# Antibody Fv design against a Bacillota XRE family regulator

The target was an XRE family transcriptional regulator from Bacillota.

Target sequence: MKTSDMIKELCNKKNISVSELARRIGQTPQNFGKKLKRDTVTLEELKLIADVMEVTFEQSFIFPDGEQIKTSNE

Starting Fv, with its heavy chain (HC) and light chain (LC) each numbered sequentially: VH: QVQLVQSGAEVKKPGASVKVSCKASGYRFRYFFIHWVRQAPGQGLEWMGWILPLNGQTNYAQKVQGRVTMTADTSTSTAYMDLRSLRSDDTAVYYCARAINTSLPDVWGQGTTVTVSS VL: DIVMTQTPLSLSVTPGQPASISCKSSQSLEDDEGINDLYWYLQKPGQPPQLLIYEASNRASGVPDRFSGSGSGTDFTLKISRVEAEDVGIYYCMQGFGPPLTFGQGTKVEIK

A model of the two together, with the target as the first chain:
């Protein structure tokens, strides 16, 4: 599942349009739409999206022994 | 209840600067934009820009680009608008307004009168 | 910049009569999802602006149903079905489609 697909599904579940999400994170709908099509949304943007949508985003590397290196918007 | 309370009236000479404060309460300050809008005496409304306190992102109207700085202090829930190199046509009431997005100011402060005169 | 043009600039209305205000934009305010980024504010004497209508036709919380917004694209209308004394002030349309946000010149509504 691409990052852009996850964002679109999040919008659907929160009943918020992609255009409205763009405006809530300080972007134009046109510019944000281009980022989704190109799959170029950055980690900092993902954290901002998570904050404004009131969800948790996290990303991690997981070692074979279960140790993790992770970042989140929390 | 959502409230924005602004600092008091200012009288300035041309060439000076002014810094208007906007203290927010009753909502999660960092997650809402603060827009700044001014109104010259007997005139309509003129948008100056916005700031998102969460990350400090700003967008300024071209007319004031280079003379304005908008900041936010999340620890005090206070936004600031600093306008430099004042001219007589900067005489106006300055409003702050919160918005969930870049397009929808919904709750406005009471306004701050700034008078620039020789 | 998107130019917003209001007509008329002044209205004098008998209490209980309807009022209608037109707002025209220099370009379409309709986004790719069909939402019109057009907003109406009322500034009562001595007060800051207050939001009446968002996205062309939706009333803000606490706004009486005698206020209605309509239109799309470049042509928008605010209607007050029966003007009351508390409705006096200056009405502004605003576009939120793109920066800079721009306002119409204002329409002053008075009771005669």
């Amino acid at each position: 599942m691409k990052t852009s697909d996850m964002i679109k599904e999040l919008c659907n579940k929160k009943n918020i349009s992609v255009s409205e999400l763009a405006r809530r994170i300080g972007q134009t709908p046109q510019n944000f739409g281009k980022k989704l099509k190109r799959d170029t949304v950055t980690l900092e943007e993902l954290k901002l999206i998570a904050d404004v949508m009131e969800v948790t985003f996290e990303q991690s590397f997981i070692f074979p022994d279960g140790e993790q290196i992770k970042t989140s918007n929390e | 209840q959502v409230q924005l309370v602004q600092s008091g009236a200012e009288v300035k000479k041309p060439g000076a600067s002014v810094k208007v404060s906007c203290k927010a309460s009753g909502y999660r300050f960092r997650y809402f934009f603060i827009h700044w809008v001014r109104q010259a005496p007997g005139q309509g409304l003129e948008w100056m820009g916005w700031i998102l306190p969460l990350n400090g992102q700003t967008n300024y109207a071209q007319k004031v680009q280079g003379r304005v700085t908008m900041t936010a202090d999340t620890s005090t829930s206070t936004a600031y608008m600093d306008l430099r190199s004042l001219r007589s046509d900067d005489t106006a009431v300055y409003y702050c307004a919160r918005a969930i997005n870049t397009s929808l100011p919904d709750v406005w402060g009471q306004g701050t009168t700034v008078t620039v005169s020789s | 910049d998107i130019v917003m043009t209001q007509t008329p600039l002044s209205l004098s209305v008998t209490p209980g009569q309807p009022a209608s205000i037109s707002c025209k934009s220099s370009q379409s305010l309709e986004d790719d999802e069909g939402i019109n980024d057009l907003y109406w504010y009322l500034q009562k004497p001595g007060q800051p602006p207050q939001l009446l209508i968002y996205e062309a036709s939706n009333r803000a919380s606490g706004v009486p149903d005698r206020f209605s917004g309509s239109g799309s694209g470049t042509d928008f209308t605010l209607k007050i079905s029966r003007v009351e004394a508390e409705d006096v002030g200056i009405y502004y349309c605003m576009q939120g489609f793109g920066p800079p946000l721009t306002f119409g010149q204002g329409t002053k509504v008075e009771i005669k």

All structures here were modelled, and every effect on binding is a prediction drawn from them rather than a measurement.

## Trial 1

Changing HC Tyr31 to Ala, HC Asn101 to Ile and LC Glu33 to Leu was predicted to hurt binding badly. In the starting design, HC Tyr31 lay against target Asp51, HC Asn101 hydrogen bonded to target Glu20 while touching Arg23 and Arg24, and LC Glu33 hydrogen bonded to target Ser17 and Ser19.

The variant could not be placed reliably on the target. Ile and Leu cannot make those side-chain hydrogen bonds, and Ala offers little surface, so any of the swaps may have contributed. The starting design remained the parent sequence.

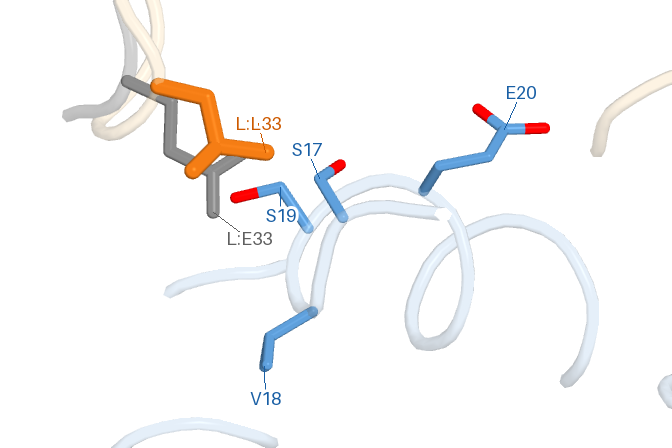
LC Glu33 (gray) to Leu (orange), with the variant laid onto the earlier design's pose and target Ser17, Val18, Ser19 and Glu20 in blue. Only one of the repeated predictions is pictured each time, with dashes for its possible hydrogen bonds; the text goes by what most predictions agree on, which may be fewer bonds.

## Trial 2

What HC Leu54 to Ile, LC Glu33 to Asp and LC Asp37 to Gly did to predicted binding was strengthen it. HC Leu54 had rested on target Leu48, whereas Ile rested on target Asp51, and nearby HC Leu52 took up the Leu48 contact. The shorter LC Asp33 kept the hydrogen bonds to target Ser17 and Ser19. LC Gly37 gave up a salt bridge to target Arg23, which still had LC Asp31 as a partner.

No swap could be credited separately, and all three entered the parent sequence.

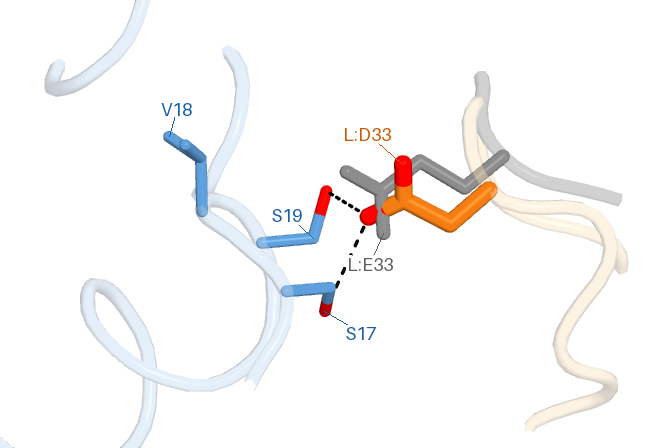
LC Glu33 to Asp, beside target Ser17, Val18 and Ser19.

## Trial 3

HC Thr102 to Glu made the Fv a far looser predicted binder than the parent sequence. This CDR-H3 threonine had formed a backbone-to-backbone hydrogen bond with target Arg23 and sat against target Gly26. With Glu, no dependable binding pose emerged. Where two backbones approach so closely, there is probably little room for a long, charged side chain.

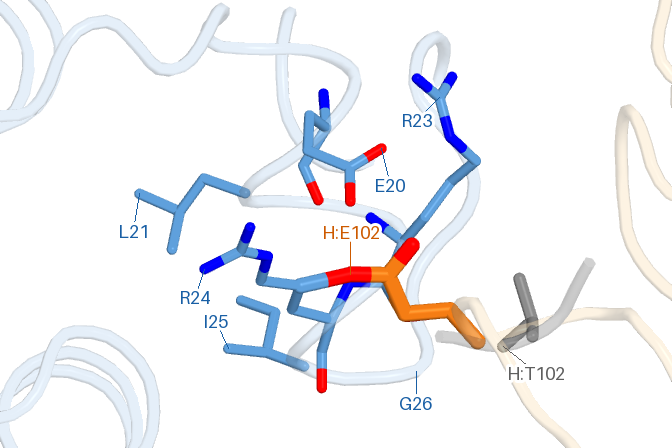
HC Thr102 to Glu, with target residues including Arg23, Arg24 and Gly26.

## Trial 4

The HC Ile54 to His change was predicted to hurt binding. Ile had leaned on target Asp51 from CDR-H2, while His hydrogen bonded to that residue and touched target Leu48. These contacts did not explain the loss, although the cost of taking a polar ring out of water may have outweighed the new bond.

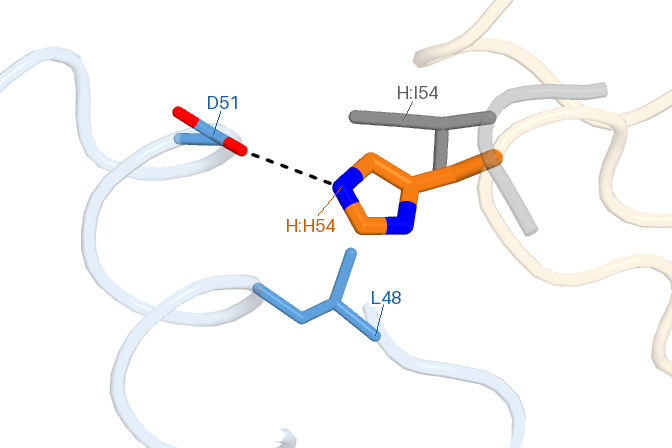
HC Ile54 to His, near target Leu48 and Asp51.

## Trial 5

The effect of LC Asp31 to Asn on computed binding was to weaken it greatly. This CDR-L1 aspartate had lain against target Arg23 and formed a salt bridge with it, and the Asn variant had no convincing position on the target. Asn is nearly the same size but neutral, which pointed to the charge as the important feature, perhaps especially with LC Asp37 already gone.

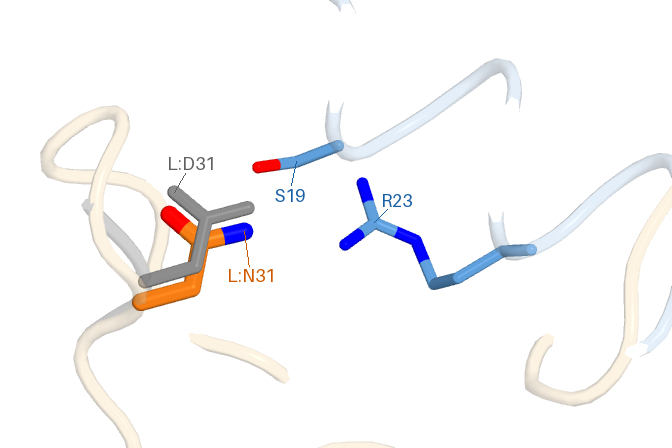
LC Asp31 to Asn, near target Ser19 and Arg23.

## Trial 6

HC Arg28 to Thr, HC Tyr31 to Lys and HC Asn101 to Ser left the predicted binding about as tight as that of the parent sequence. HC Thr28 lost the salt bridge to target Glu54, and HC Lys31 met target Asp51 as Tyr had. HC Ser101 stayed against target Arg23 and Arg24 but lost the hydrogen bond to Glu20. Meanwhile, HC Ile54 gained contact with target Leu48.

The two lost polar contacts were either minor or offset by the other changes. The swaps were not kept.

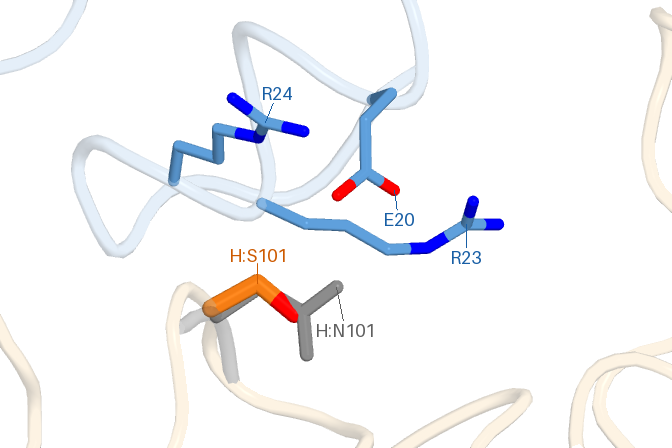
HC Asn101 to Ser, with target Glu20, Arg23 and Arg24.

## Trial 7

The HC Ile100 to Tyr swap hurt modelled binding. Both side chains reached from CDR-H3 to lie against target Arg24, so the contacts gave no clear cause. The compact aliphatic residue may simply have fitted beside the arginine better than a large ring.

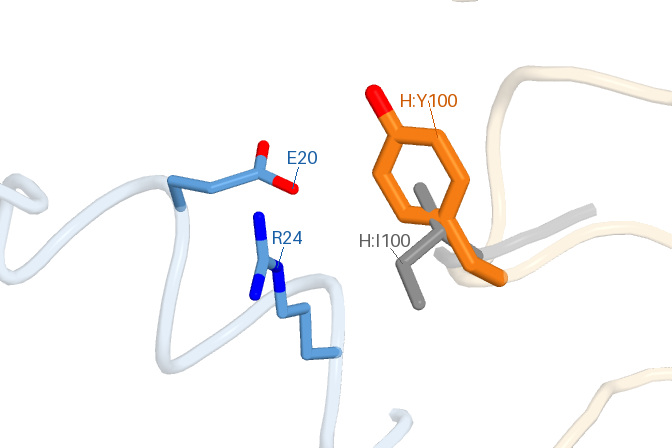
HC Ile100 to Tyr, beside target Glu20 and Arg24.

## Trial 8

What LC Asp32 to Pro did to predicted binding was strengthen it. Asp had made no lasting contact with the target, whereas Pro settled against target Pro29. Its neighbours LC Asp31 and LC Asp33 both gained contact with target Ser19, and LC Asp33 traded its hydrogen bond to target Ser17 for one to the Ser19 backbone. HC Leu52 lost its hold on target Leu48.

Proline probably supplied a small nonpolar surface while also steadying CDR-L1. It joined the parent sequence.

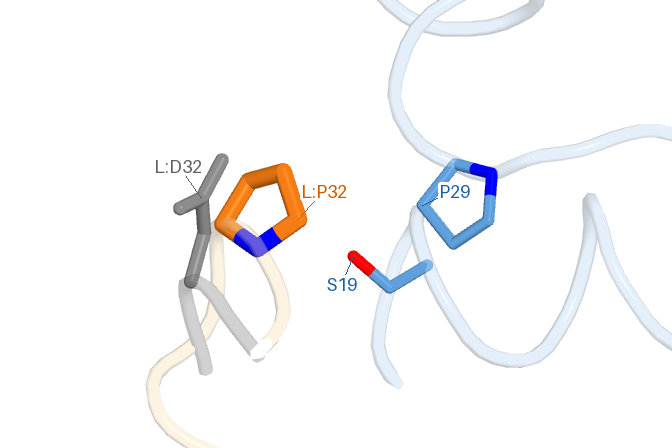
LC Asp32 to Pro, with target Ser19 and Pro29.

## Trial 9

HC Phe33 to Tyr gave a looser predicted binder than the parent sequence. This CDR-H1 phenylalanine had covered target Arg24 and Gly26. Tyr still lay on Arg24 and hydrogen bonded to the backbone of both residues. HC Thr102 gained a bond to the backbone of target Arg23, but HC Gln57 lost its bond to that of Gly26.

The added hydroxyl may have displaced an existing partner and disturbed a snug fit, leaving no net benefit from the new bonds.

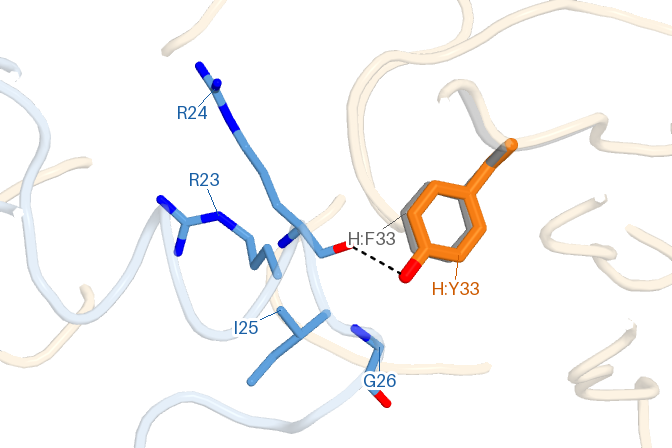
HC Phe33 to Tyr, with target Arg23, Arg24, Ile25 and Gly26.

## Trial 10

Changing HC Thr102 to Ser and LC Pro32 to Arg was predicted to hurt binding severely. HC Ser102 kept the backbone pairing with target Arg23 and added another bond to that backbone, but no longer touched target Gly26. LC Arg32 stayed against target Pro29 and hydrogen bonded to its backbone, while LC Asp33 lost its packing against target Ser19.

Losing the threonine methyl group, the proline's rigidity or both could have been responsible.

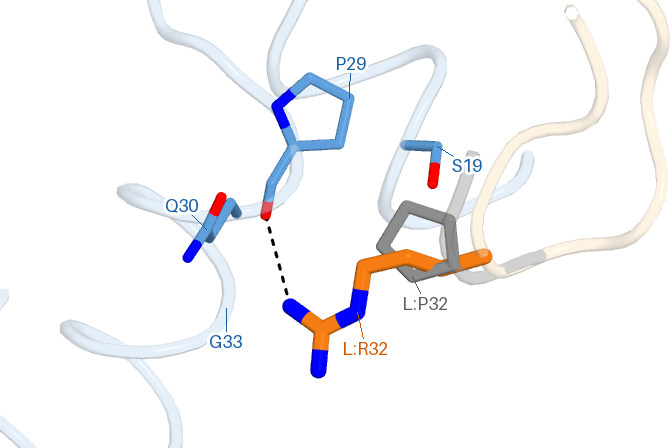
LC Pro32 to Arg, near target Ser19, Pro29, Gln30 and Gly33.

## Trial 11

The effect of LC Asn36 to Gln on computed binding was to leave it about as it was. Neither amide made a persistent target contact from this part of CDR-L1, which was consistent with an extra methylene making little difference. The parent sequence kept Asn.

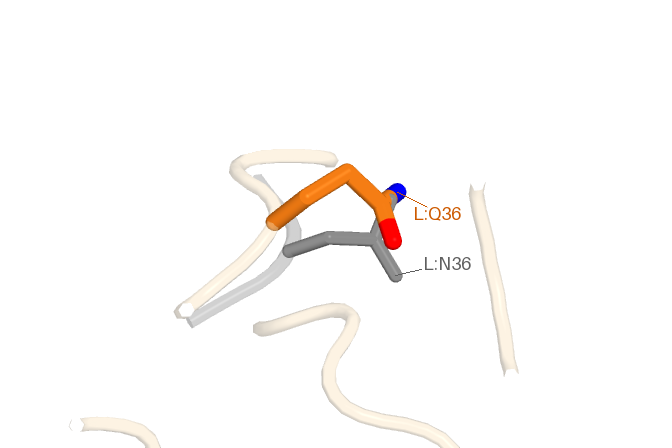
LC Asn36 to Gln, with no target residue close enough to be drawn.

## Trial 12

HC Phe33 to Tyr with HC Ile100 to Pro made the Fv a much looser predicted binder than the parent sequence. Tyr rearranged the hydrogen bonds just as in trial 9, and Pro only grazed target Arg24, where Ile had been well seated.

Because Tyr alone had cost less, Pro probably added to the damage, either by uncovering Arg24 or by constraining the CDR-H3 backbone.

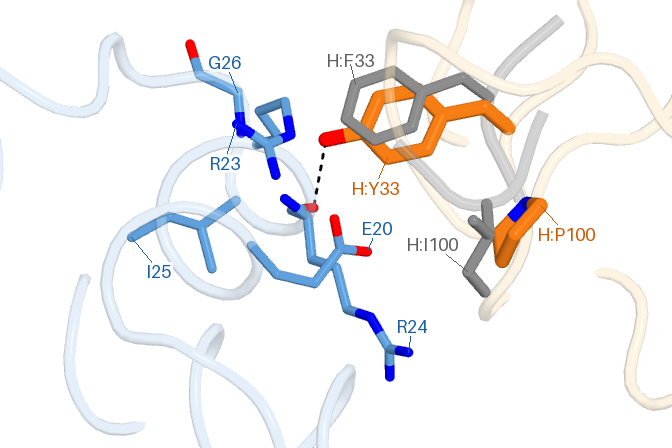
HC Phe33 to Tyr and HC Ile100 to Pro, with target Glu20 and Arg23 through Gly26.

## Trial 13

The HC Leu52 to Met and HC Pro105 to Met changes were predicted to help binding. In CDR-H2, Leu52 had only brushed target Arg24 and Leu48, whereas Met reached the hydrophobic pair of target Ile25 and Leu48. HC position 105, in CDR-H3, made no stable target contact before or after. HC Thr102 gained packing against target Arg23, and HC Gln57 lost its bond to the target Gly26 backbone.

The longer, flexible HC Met52 offered the more direct explanation, but an effect of HC Met105 on loop shape could not be excluded. Both entered the parent sequence.

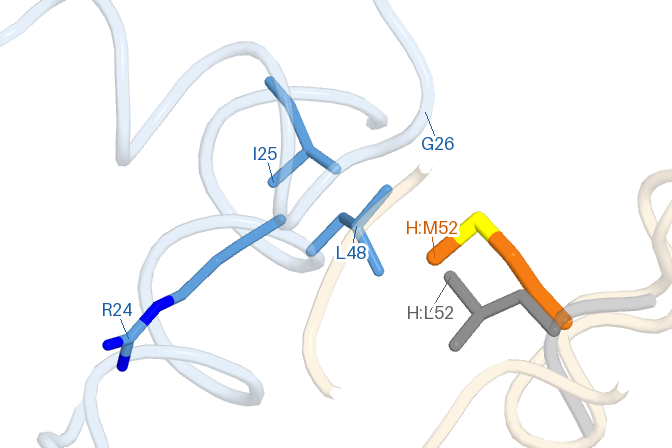
HC Leu52 to Met, with target Arg24, Ile25, Gly26 and Leu48.

## Trial 14

What HC Leu104 to Arg did to modelled binding was weaken it. Neither residue engaged the target consistently, so direct contacts did not account for the result. Leu may have helped support CDR-H3 in a way that a charged side chain could not.

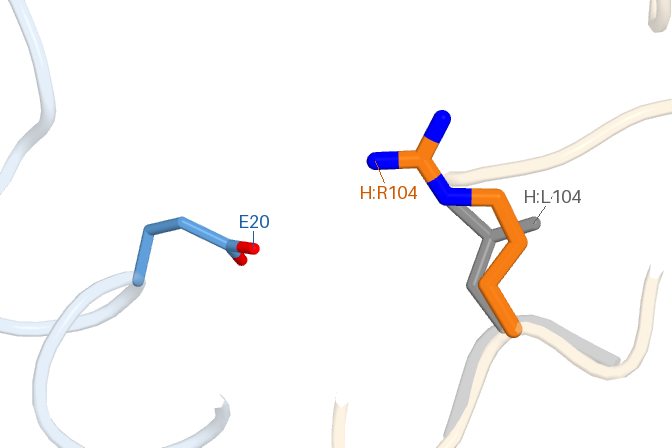
HC Leu104 to Arg, with target Glu20.

## Trial 15

HC Phe33 to Leu, LC Asp31 to Glu and LC Pro32 to Leu produced a far looser predicted binder than the parent sequence. HC Leu33 lost target Gly26 and scarcely reached Arg24. LC Glu31 still touched target Pro29 but lost Ser19 and the salt bridge to Arg23. LC Leu32 met target Gln30 as well as Pro29.

LC Asp33 took over the Arg23 salt bridge and exchanged its hydrogen bonds to target Ser19 for one to Ser17, while HC Thr102 lost its packing against Arg23. The missing aromatic ring and the rearranged CDR-L1 contacts were both plausible causes.

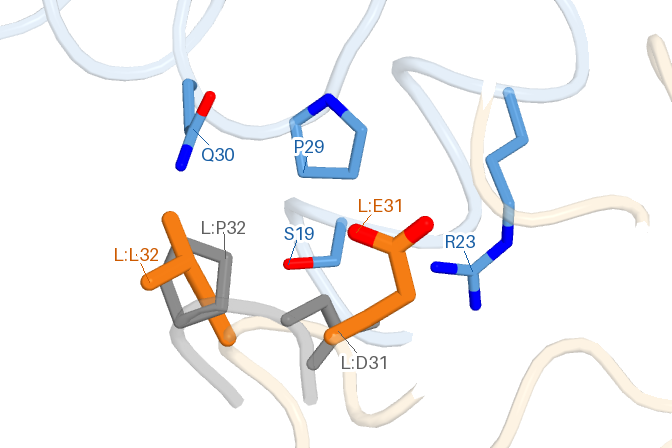
LC Asp31 to Glu and LC Pro32 to Leu, with target Ser19, Arg23, Pro29 and Gln30.

## Trial 16

The LC Gly37 to Val change was roughly neutral for predicted binding. Gly had no regular contact with the target, and Val only skimmed target Arg23. This CDR-L1 position apparently had room for a small branched side chain but gained little from it, so Gly stayed.

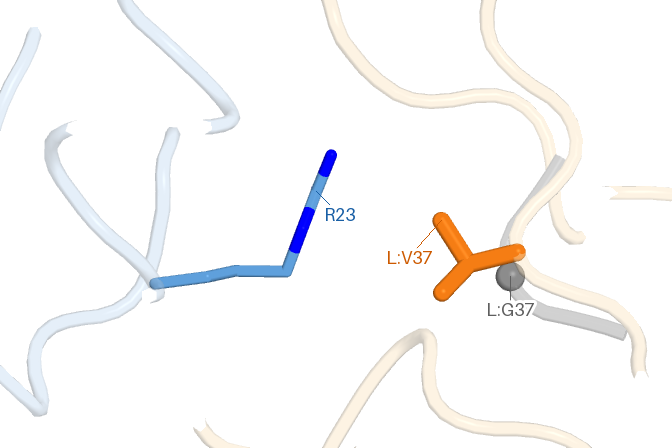
LC Gly37 to Val, beside target Arg23.

## Trial 17

The combined effect of HC Ile54 to Leu, HC Thr102 to Leu and LC Glu55 to Lys on computed binding was to weaken it sharply. In the parent sequence, HC Ile54 touched target Asp51, HC Thr102 fitted against target Arg23 and Gly26, and LC Glu55 sat near the like-charged target Glu20.

Although Lys might have relieved that repulsion, the variant gave no trustworthy pose. Crowding at HC position 102 would agree with trial 3, but that swap was not tested alone.

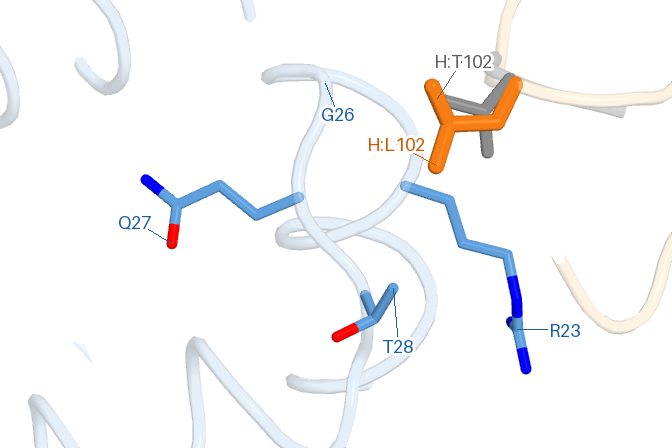
HC Thr102 to Leu, with target Arg23, Gly26, Gln27 and Thr28.

## Trial 18

LC Gly37 to Val with LC Ala60 to Phe made predicted binding neither appreciably tighter nor looser than that of the parent sequence. Val again made only glancing contact with target Arg23, and LC position 60, in CDR-L2, did not engage the target as Ala or Phe. Given trial 16, Phe appeared to add nothing, and neither swap was kept.

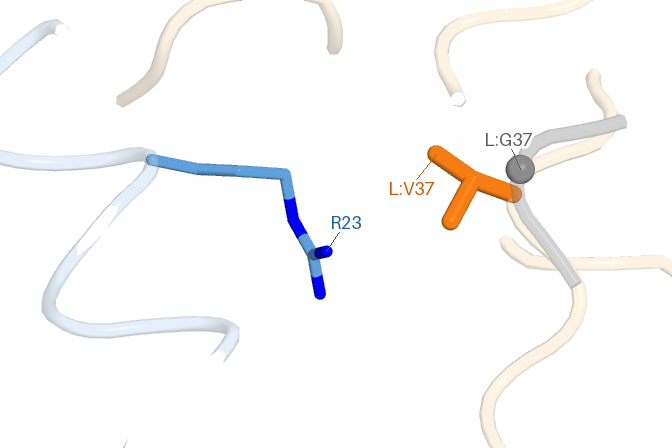
LC Gly37 to Val in the two-swap variant, near target Arg23.

## The final design

The best design came from trial 13 and carried the swaps from trials 2, 8 and 13: HC Leu52 to Met, HC Leu54 to Ile, HC Pro105 to Met, LC Asp32 to Pro, LC Glu33 to Asp and LC Asp37 to Gly. Its interface was modelled with confidence, and it was predicted to bind far better than the starting Fv.

Final sequence: VH: QVQLVQSGAEVKKPGASVKVSCKASGYRFRYFFIHWVRQAPGQGLEWMGWIMPINGQTNYAQKVQGRVTMTADTSTSTAYMDLRSLRSDDTAVYYCARAINTSLMDVWGQGTTVTVSS VL: DIVMTQTPLSLSVTPGQPASISCKSSQSLEDPDGINGLYWYLQKPGQPPQLLIYEASNRASGVPDRFSGSGSGTDFTLKISRVEAEDVGIYYCMQGFGPPLTFGQGTKVEIK

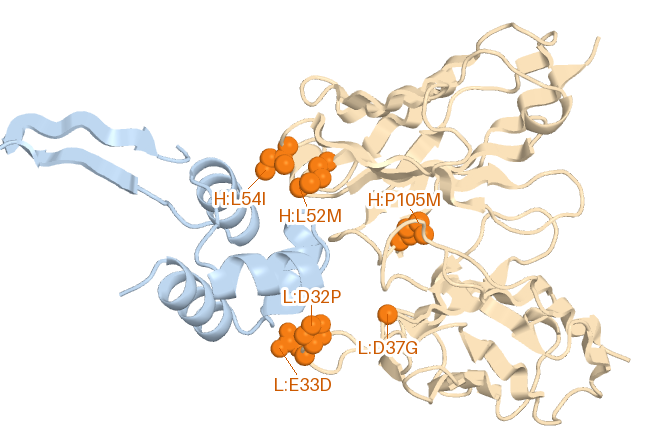
The whole final complex, with the target in pale blue, the binder in pale orange and the side chains that differ from the start as orange spheres.

## What this target wants from a binder

The predictions favored a close fit around target Arg23 to Gly26, provided by a plain aromatic ring at HC Phe33, an aliphatic side chain at HC Ile100 and a small branched one at HC Thr102. HC Trp50 also touched Gly26 but was never varied. Alongside these, the preferred residues were nonpolar, with HC Met52 against target Ile25 and Leu48 and HC Ile54 against target Asp51. In CDR-L1, the predictions favored a negative charge at LC Asp31 for target Arg23, LC Pro32 against target Pro29, and a short hydrogen-bonding side chain at LC Asp33 for target Ser19.

The predictions argued against neutralizing LC Asp31, enlarging HC Ile100 or HC Thr102, and placing Arg at HC position 104. They also disfavored trading nonpolar fit for extra hydrogen bonds, as with Tyr at HC position 33 or His at HC position 54.